The target is a response regulator of citrate/malate metabolism from Piscirickettsia, or possibly one domain of it.

Target sequence: MKTIIFIESDKDDAKVFQEVFNQSKTIDCKLLIEDNAEEVFQLLSNGVIEVDLLVLDMSQRKINPHCLLKKIKDDLKEDCPYILVMGESIAELSVESAYREGADCYLIKPEITSRYQEIIYHLENYLVEKKQIPAELNLIDQHKNIA

Starting nanobody, numbered sequentially along the chain: QVQLVESGGGSVQAGGSLRLSCAASGNISDIDTVGWFRQAPGKEREGVAALRTYHGRTYYADSVKGRFTVSLDNAKNTVYLQMNSLKPEDTALYYCAALRLEEVEGYRTLHYTIYWGQGTQVTVSA

Predicted complex (target, then binder):
């Protein structure tokens, strides 16, 4: 059983993600949806909850979660979930900042249902079938050779 | 549906030991994680130790690794925190916590509920 947590404060976007996720036919994945990033990060870092993949929407964050991502990576090490960040900016500094703090994937937040379908398809294949998320979807892969 | 009552707090000299207990009433067998948090005056609540009931794996904050041990006695529905080599920095109100994961109405979506105890004070003198 694989668990995805989606951290999203926008109730409409959370609902769209949930509905698209529930329409998948054959998947051994479960979804948590939460709106409080700081609480979720504390629970993850302290081992109270365990997930295999974390999706963080940074588009409307009032709190800077970058330091918390680094803490999760340091605390959990090999048990750390795959970390995907949804942002609003393609700027190299935003993508580089997410990567340095521990994100494994950075993509632009979807604005339509079909883009959520595409993303969820790849997340589930990554978790269940161990297929890598395509490099053209992951802005960090486009920047990997910068360091 | 789950009630948690902590006990075992008190005052102790640095280097001493205390054992906290957390008695659970209700159906603790369906709890996914039990653990301990603490809050010192003027600071945010932080996790201290956790135990995953499914596979028994434990987690500890770096500041307490090697000194604290979390355990669960299923027969007594009681969570313990053994605290050794106590330091003044360990002074705080200690809370027991239990987390339940539930599926929402036959879907693949989970929801968690966290149950908190009222806390027990631990004071460590230099």
């Amino acid at each position: 059983m694989k668990t995805i947590i989606f951290i999203e404060s926008d109730k409409d976007d959370a609902k769209v993600f949930q509905e698209v996720f529930n329409q998948s036919k054959t998947i051994d994945c479960k979804l948590l949806i939460e709106d409080n990033a700081e609480e979720v990060f504390q629970l993850l870092s302290n081992g109270v909850i365990e997930v295999d993949l974390l999706v963080l929407d940074m588009s409307q964050r009032k709190i800077n979660p970058h330091c918390l991502l680094k803490k999760i990576k340091d605390d959990l090490k090999e048990d750390c979930p795959y970390i995907l960040v949804m942002g609003e900016s393609i700027a190299e500094l935003s993508v580089e900042s997410a990567y340095r703090e521990g994100a494994d994937c950075y993509l632009i937040k979807p604005e339509i249902t079909s883009r959520y379908q595409e993303i969820i398809y790849h997340l589930e294949n990554y978790l269940v079938e161990k297929k890598q998320i395509p490099a053209e979807l992951n802005l960090i892969d486009q920047h990997k050779n910068i360091a | 549906q789950v009630q948690l009552v902590e006990s075992g707090g008190g005052s102790v000299q640095a280097g001493g030991s205390l054992r906290l207990s957390c008695a659970a009433s209700g159906n603790i067998s369906d709890i996914d994680t039990v653990g301990w948090f603490r809050q010192a005056p003027g600071k945010e609540r932080e996790g201290v130790a956790a135990l995953r009931t499914y596979h028994g794996r434990t987690y500890y904050a770096d500041s307490v690794k090697g000194r604290f041990t979390v355990s669960l006695d299923n027969a007594k529905n009681t969570v313990y925190l053994q605290m050794n080599s106590l330091k003044p920095e360990d002074t705080a109100l200690y809370y027991c916590a239990a987390l339940r994961l539930e599926e929402v109405e036959g879907y693949r979506t989970l929801h968690y509920t966290i149950y908190w105890g009222q806390g027990t004070q631990v004071t460590v003198s230099a």

All structures and binding effects described here are computed predictions, and none has been measured.

## Round 1: H111R

H111R, in CDR3, leaves predicted binding about the same. The binder's histidine only grazes the target's Leu32, and arginine does likewise. A side chain with so little contact probably has little to gain from extra length or charge, and the starting design remains the parent sequence.

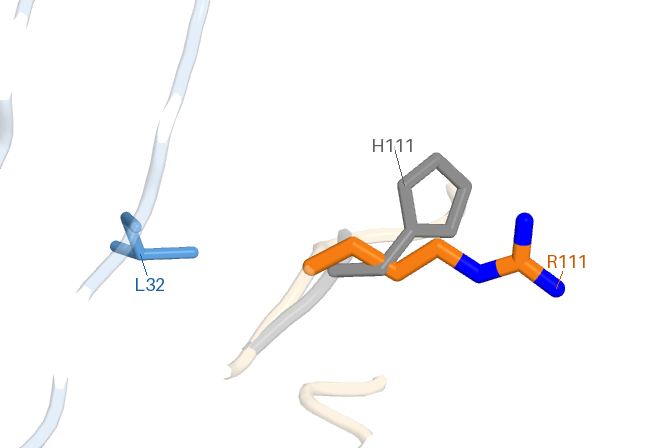
H111R beside the target's Leu32, with the old side chain in gray, the new one in orange and the target in blue. The close-ups each come from a single predicted structure, whose polar contacts are dashed; some don't hold up in repeat predictions, and the text doesn't count them.

## Round 2: Y112N

Next door in CDR3, Y112N is expected to make a far weaker binder than the parent sequence. The binder's Tyr112 rests against the target's Glu34 and Leu43 and hydrogen bonds to Glu39. Asparagine can form hydrogen bonds too, but lacks the ring's reach and surface, which may be why no reliable complex emerges. Tyrosine stays.

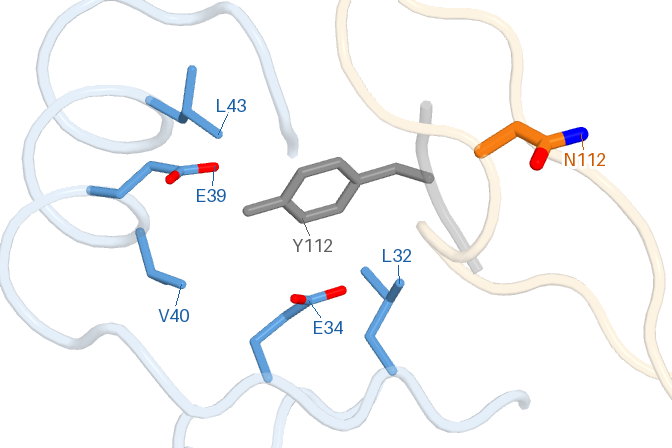
Y112N overlaid on the earlier pose, near the target's Glu34, Glu39 and Leu43.

## Round 3: Y112H

Y112H underperforms in silico by a wide margin and is dropped. Histidine keeps an aromatic ring where tyrosine meets the target's Glu34, Glu39 and Leu43, yet the variant cannot be placed with confidence. Together with asparagine, this suggests that a smaller, more polar side chain cannot span the site.

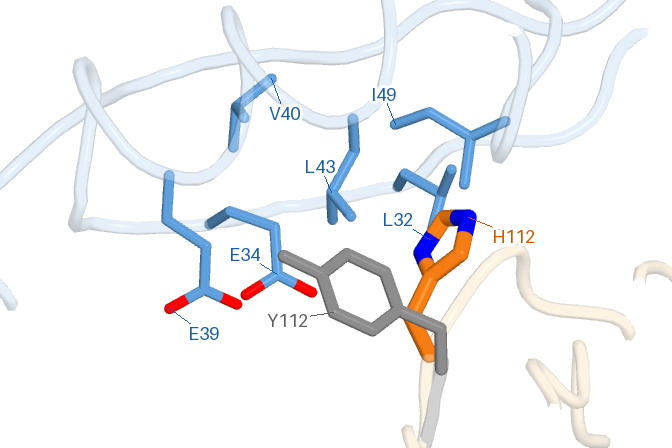
Y112H overlaid on the earlier pose, among the target's Glu34, Glu39, Leu43 and Ile49.

## Round 4: R108Y

With R108Y in CDR3, the nanobody is predicted to bind much more weakly. Its Arg108 hydrogen bonds to the target backbone at Phe21 and Cys29, lies against Phe21 and Ser24, and forms a salt bridge with Glu124, while its main chain pairs with Leu31. Tyrosine has neither arginine's charge nor its fan of hydrogen bond donors, a likely reason the variant has no dependable pose. The parent sequence stands.

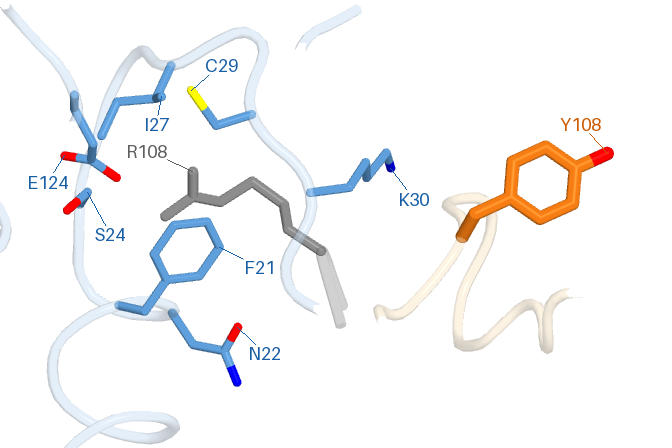
R108Y overlaid on the earlier pose, with the target's Phe21, Ser24, Cys29 and Glu124.

## Round 5: R52H

R52H, in CDR2, ranks better than the parent sequence. Arginine here forms a salt bridge with the target's Glu50 and hydrogen bonds to the backbone of Gly47 and Ile49. Histidine keeps the Gly47 bond and still leans on Glu50, but gives up the salt bridge and the Ile49 bond.

The gains appear nearby. The binder's Tyr59 now touches and hydrogen bonds to the target's Glu50, and its framework Asp62 forms a salt bridge with the target's Lys77. The shorter side chain may let its neighbors settle closer to the target. R52H joins the parent sequence.

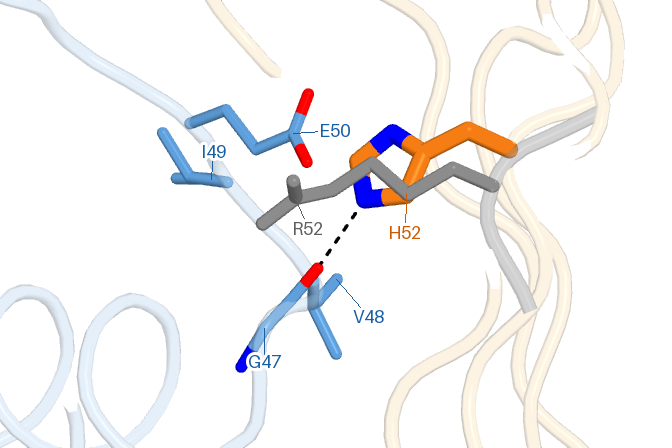
R52H beside the target's Gly47, Val48, Ile49 and Glu50.

## Round 6: L99W

The CDR3 mutation L99W is expected to hurt a great deal. The binder's Leu99 nestles against Val48 and Ile49, a hydrophobic stretch of a target loop. Tryptophan is also hydrophobic but probably too bulky for the space, although the variant gives no trustworthy structure in which to check. Leucine is retained.

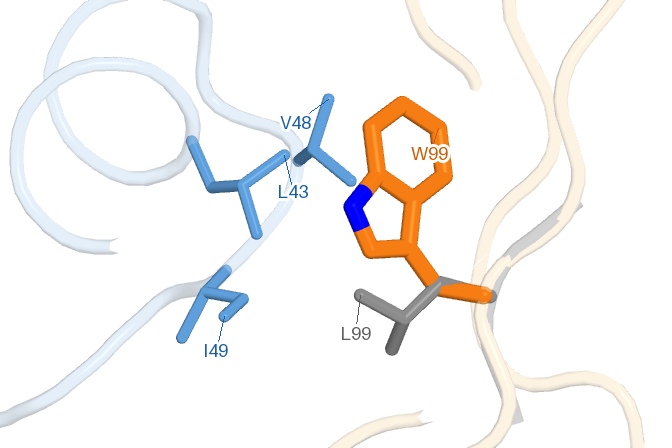
L99W overlaid on the earlier pose, near the target's Leu43, Val48 and Ile49.

## Round 7: T33L+H55N+Y107E

T33L+H55N+Y107E, one mutation in each CDR, ranks far worse and is set aside. Leucine at binder position 33 touches the target's Asn46 and Val48 but loses threonine's hydrogen bond to the Val48 backbone. The binder's Asn55 loses histidine's bond to the target's Glu50, and its Glu107 only brushes the target's Lys30, where tyrosine has a backbone hydrogen bond.

The whole nanobody also shifts, and its framework Phe37 leaves the target's Val48. The lost hydrogen bonds plausibly contribute, but the blame cannot be divided among the mutations.

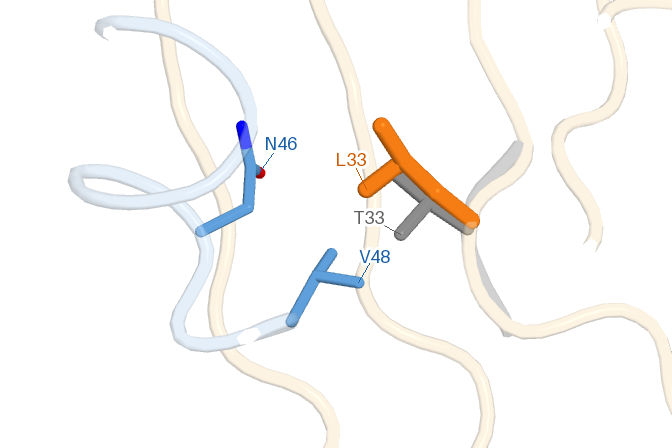
T33L near the target's Asn46 and Val48, with the earlier binder overlaid on the new pose.

## Round 8: L101K

L101K, in CDR3, is predicted to bind far more weakly than the parent sequence. The binder's Leu101 makes a hydrophobic contact with Leu32 on a target strand, whereas the lysine variant finds no convincing placement. Putting a charge against that nonpolar side chain is probably costly, and the mutation is discarded.

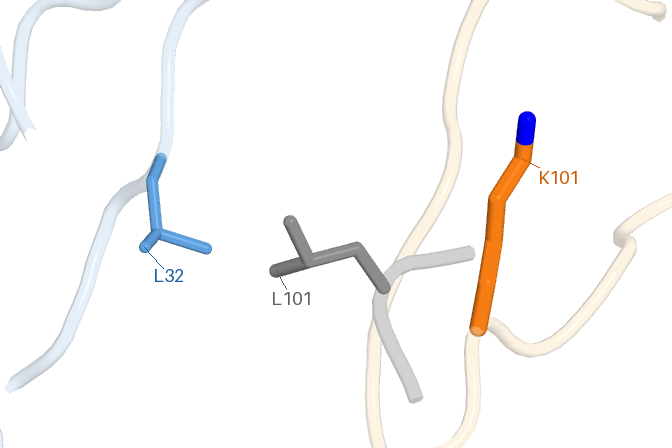
L101K overlaid on the earlier pose, beside the target's Leu32.

## Round 9: Y59V+E105S+I114M

Spanning CDR2 and CDR3, Y59V+E105S+I114M heavily underperforms in silico. In the parent sequence, Tyr59 lies on the target's Gly47 and hydrogen bonds to its Glu50. The binder's Glu105 bonds to the target's Gln18, and the binder's Ile114 meets the target's Leu43. Valine cannot supply tyrosine's hydroxyl, serine has less reach than glutamate, and methionine is more flexible than isoleucine. With no reliable complex, any of these could be responsible, and none is kept.

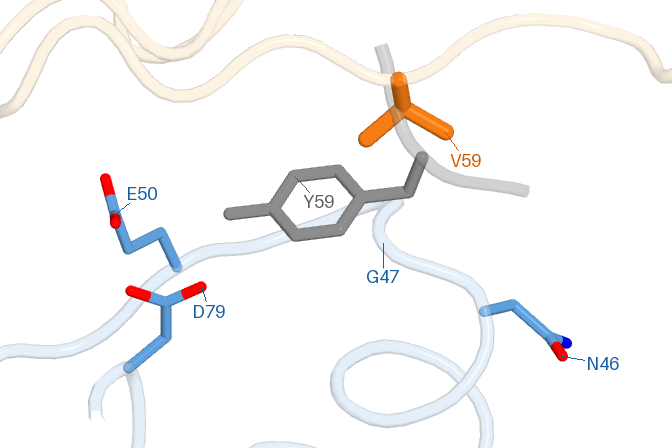
Y59V with the target's Asn46, Gly47, Glu50 and Asp79.

## Round 10: L99G+R108K+Y112D

The CDR3 combination L99G+R108K+Y112D is expected to be a much weaker binder. Glycine removes the side chain that meets the target's Val48 and Ile49. Lysine keeps arginine's charge but is less able to bridge the target backbone at Phe21, Ser24 and Thr26. Aspartate puts a negative charge where tyrosine meets the target's acidic Glu34 and Glu39. Each is a plausible liability, but the pose is uncertain and their effects cannot be separated. The parent sequence is unchanged.

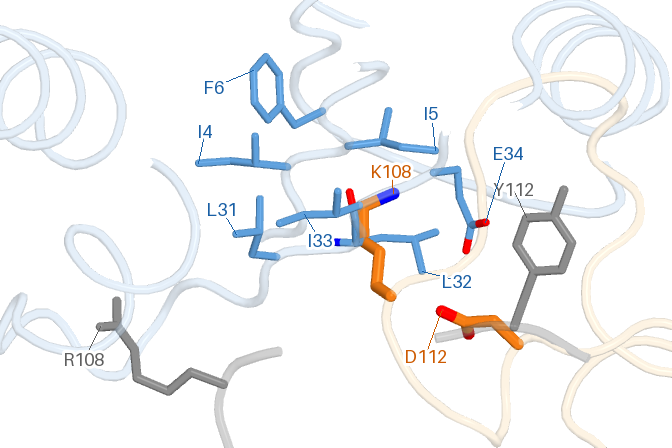
R108K and Y112D overlaid on the earlier pose, with target residues including Leu31, Leu32, Ile33 and Glu34.

## Round 11: R108V

R108V ranks far below the parent sequence and is not adopted. The short, nonpolar valine loses arginine's hydrogen bonds to the target backbone and its salt bridge with Glu124, and merely skims the target's Ile33 and Glu34.

The binder moves, gaining a salt bridge from its Asp32 to the target's Lys30 while its Thr33 no longer sits against the target's Val48. Alongside R108Y, this suggests that arginine anchors the whole arrangement.

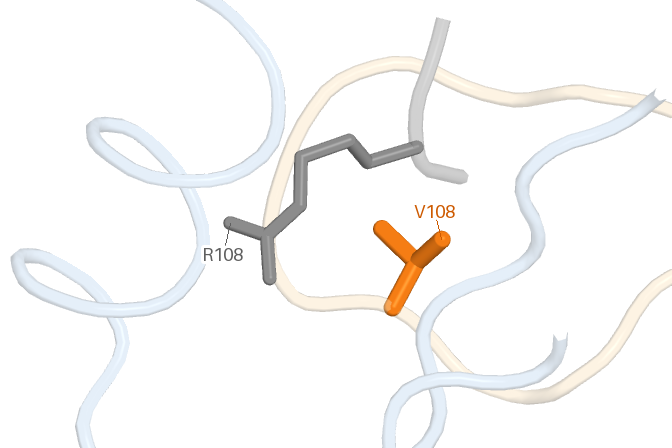
R108V, with the earlier binder overlaid on the new pose and no target residue near enough to draw.

## Round 12: I114W

I114W, late in CDR3, is expected to hurt binding severely. The binder's Ile114 rests on Leu43 in a target helix, and with tryptophan no credible pose is found. As at binder position 99, a large ring may not fit where a compact hydrophobic side chain does. Isoleucine remains.

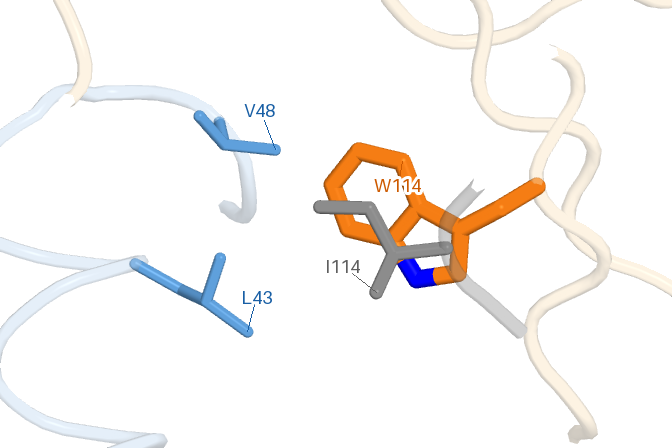
I114W near the target's Leu43 and Val48.

## Round 13: T33S

With T33S in CDR1, the nanobody is predicted to bind more tightly. Serine sheds a methyl group but keeps the hydroxyl, and like threonine it touches the target's Val48 and hydrogen bonds to its backbone.

The binder's framework gains contacts: Phe37 reaches the target's Leu43, Arg45 hydrogen bonds to the target's Gln42, and Ala49 makes a backbone hydrogen bond with the target's Asn46. Meanwhile, the binder's Arg57 loses a salt bridge with the target's Glu50. The unchanged local contacts do not explain the result, though a smaller residue may let the framework sit closer. T33S is carried forward.

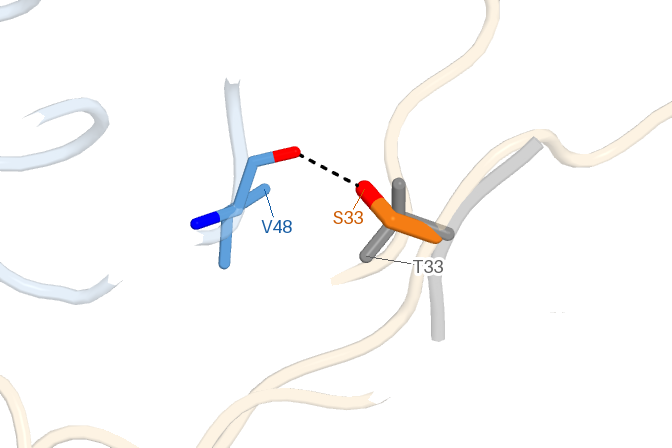
T33S beside the target's Val48.

## Round 14: A50P+L101E+Y112D

A50P+L101E+Y112D underperforms the parent sequence greatly in silico and is dropped. The binder's Ala50, in CDR2, fits against the target's Asn46, Gly47 and Val48, and proline could distort the backbone there. In CDR3, glutamate replaces the hydrophobic partner of the target's Leu32, and aspartate again replaces the ring beside its acidic Glu34 and Glu39. The variant has no well-defined pose, so no single cause can be assigned.

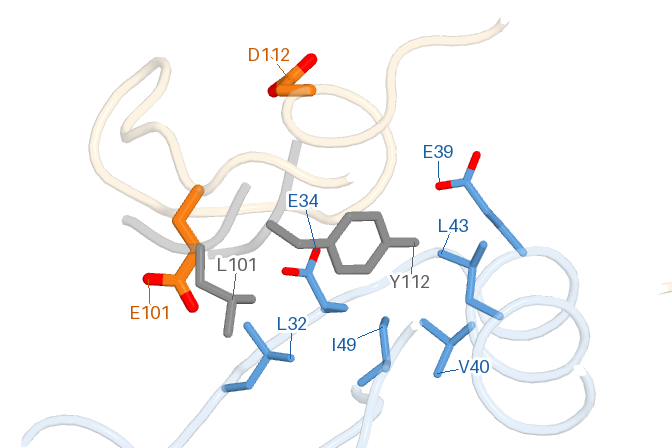
Y112D and L101E overlaid on the earlier pose, near the target's Leu32, Glu34, Glu39 and Leu43.

## Round 15: V104L+E105D+L110Y

V104L+E105D+L110Y, all in CDR3, outperforms the parent sequence in silico. Where the binder's Val104 hardly reaches the target's Gln18, leucine settles on the target's Ile33. The binder's Asp105 makes a backbone hydrogen bond with Gln18, while glutamate in the current parent sequence has no lasting contact.

The binder's Tyr110 gives up leucine's contact with the target's Leu32, stays against Lys30, and extends main-chain pairing from Leu31 to include Ile33. Elsewhere, the binder's Arg57 regains its salt bridge with the target's Glu50, and its Arg45 loses the bond to the target's Gln42. A closer fit along the target strand may explain the improvement, but credit belongs to the set, and all three mutations enter the parent sequence.

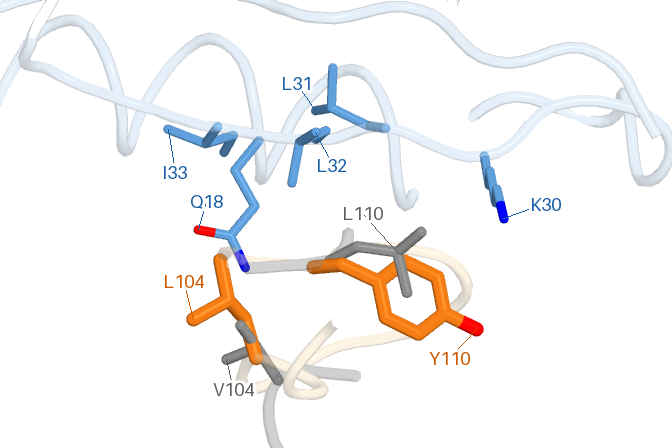
L110Y and V104L with the target's Gln18, Lys30, Leu31, Leu32 and Ile33.

## Round 16: I114L

I114L ranks about level with the parent sequence. Leucine keeps the contact with the target's Leu43 and adds Glu39, while the binder's Tyr112 loses touch with the target's Ile49. In contrast to tryptophan, a hydrophobic side chain of the same size seems tolerated. With no clear gain, isoleucine stays.

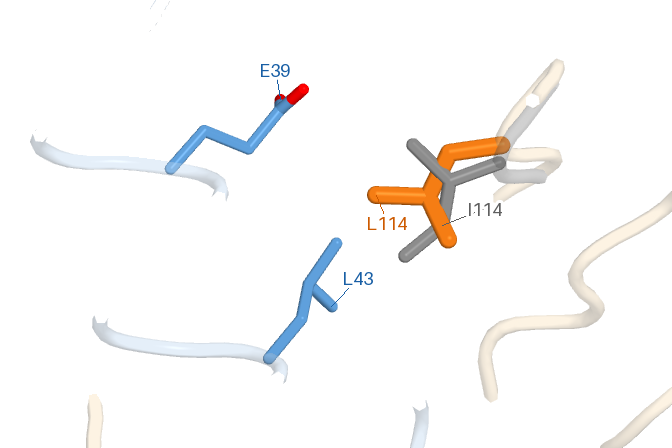
I114L beside the target's Glu39 and Leu43.

## What this target wants

The best design carries T33S+R52H+V104L+E105D+L110Y. It ranks far better than the starting nanobody, and its interface is predicted with confidence.

Final sequence: QVQLVESGGGSVQAGGSLRLSCAASGNISDIDSVGWFRQAPGKEREGVAALHTYHGRTYYADSVKGRFTVSLDNAKNTVYLQMNSLKPEDTALYYCAALRLEELDGYRTYHYTIYWGQGTQVTVSA

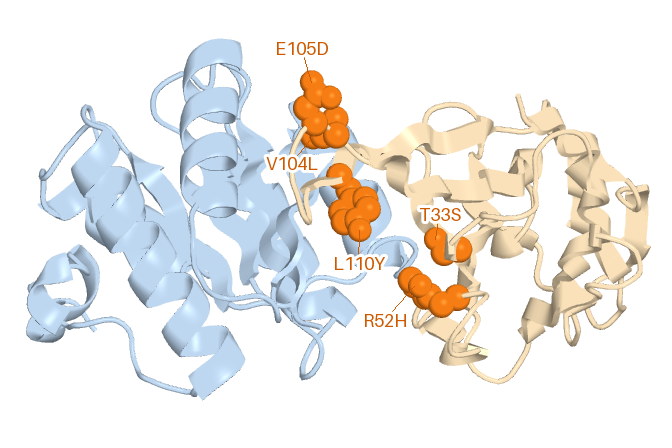
The final complex, with the target in pale blue, the binder in pale orange and side chains that differ from the start as orange spheres.

The predictions favor a CDR3 that pairs its backbone with the target strand at Leu31 and Ile33, anchored on either side by the binder's Arg108 and Tyr112. Arginine offers hydrogen bond donors to the target backbone around Phe21, while tyrosine covers the target's Val40 and Leu43 and bonds to Glu39. Medium-sized aliphatic side chains suit binder positions 99, 101 and 114, which face hydrophobic target residues. The binder's Leu104, Asp105 and Tyr110 are favored as a group.

Along the target loop from Asn46 to Glu50, the predictions prefer compact hydrogen bonding residues, serine at binder position 33 and histidine at 52, supported by the binder's Tyr59 and framework. They argue against replacing the binder's Arg108, shrinking its Tyr112, putting tryptophan at position 99 or 114, or placing a charge at position 101.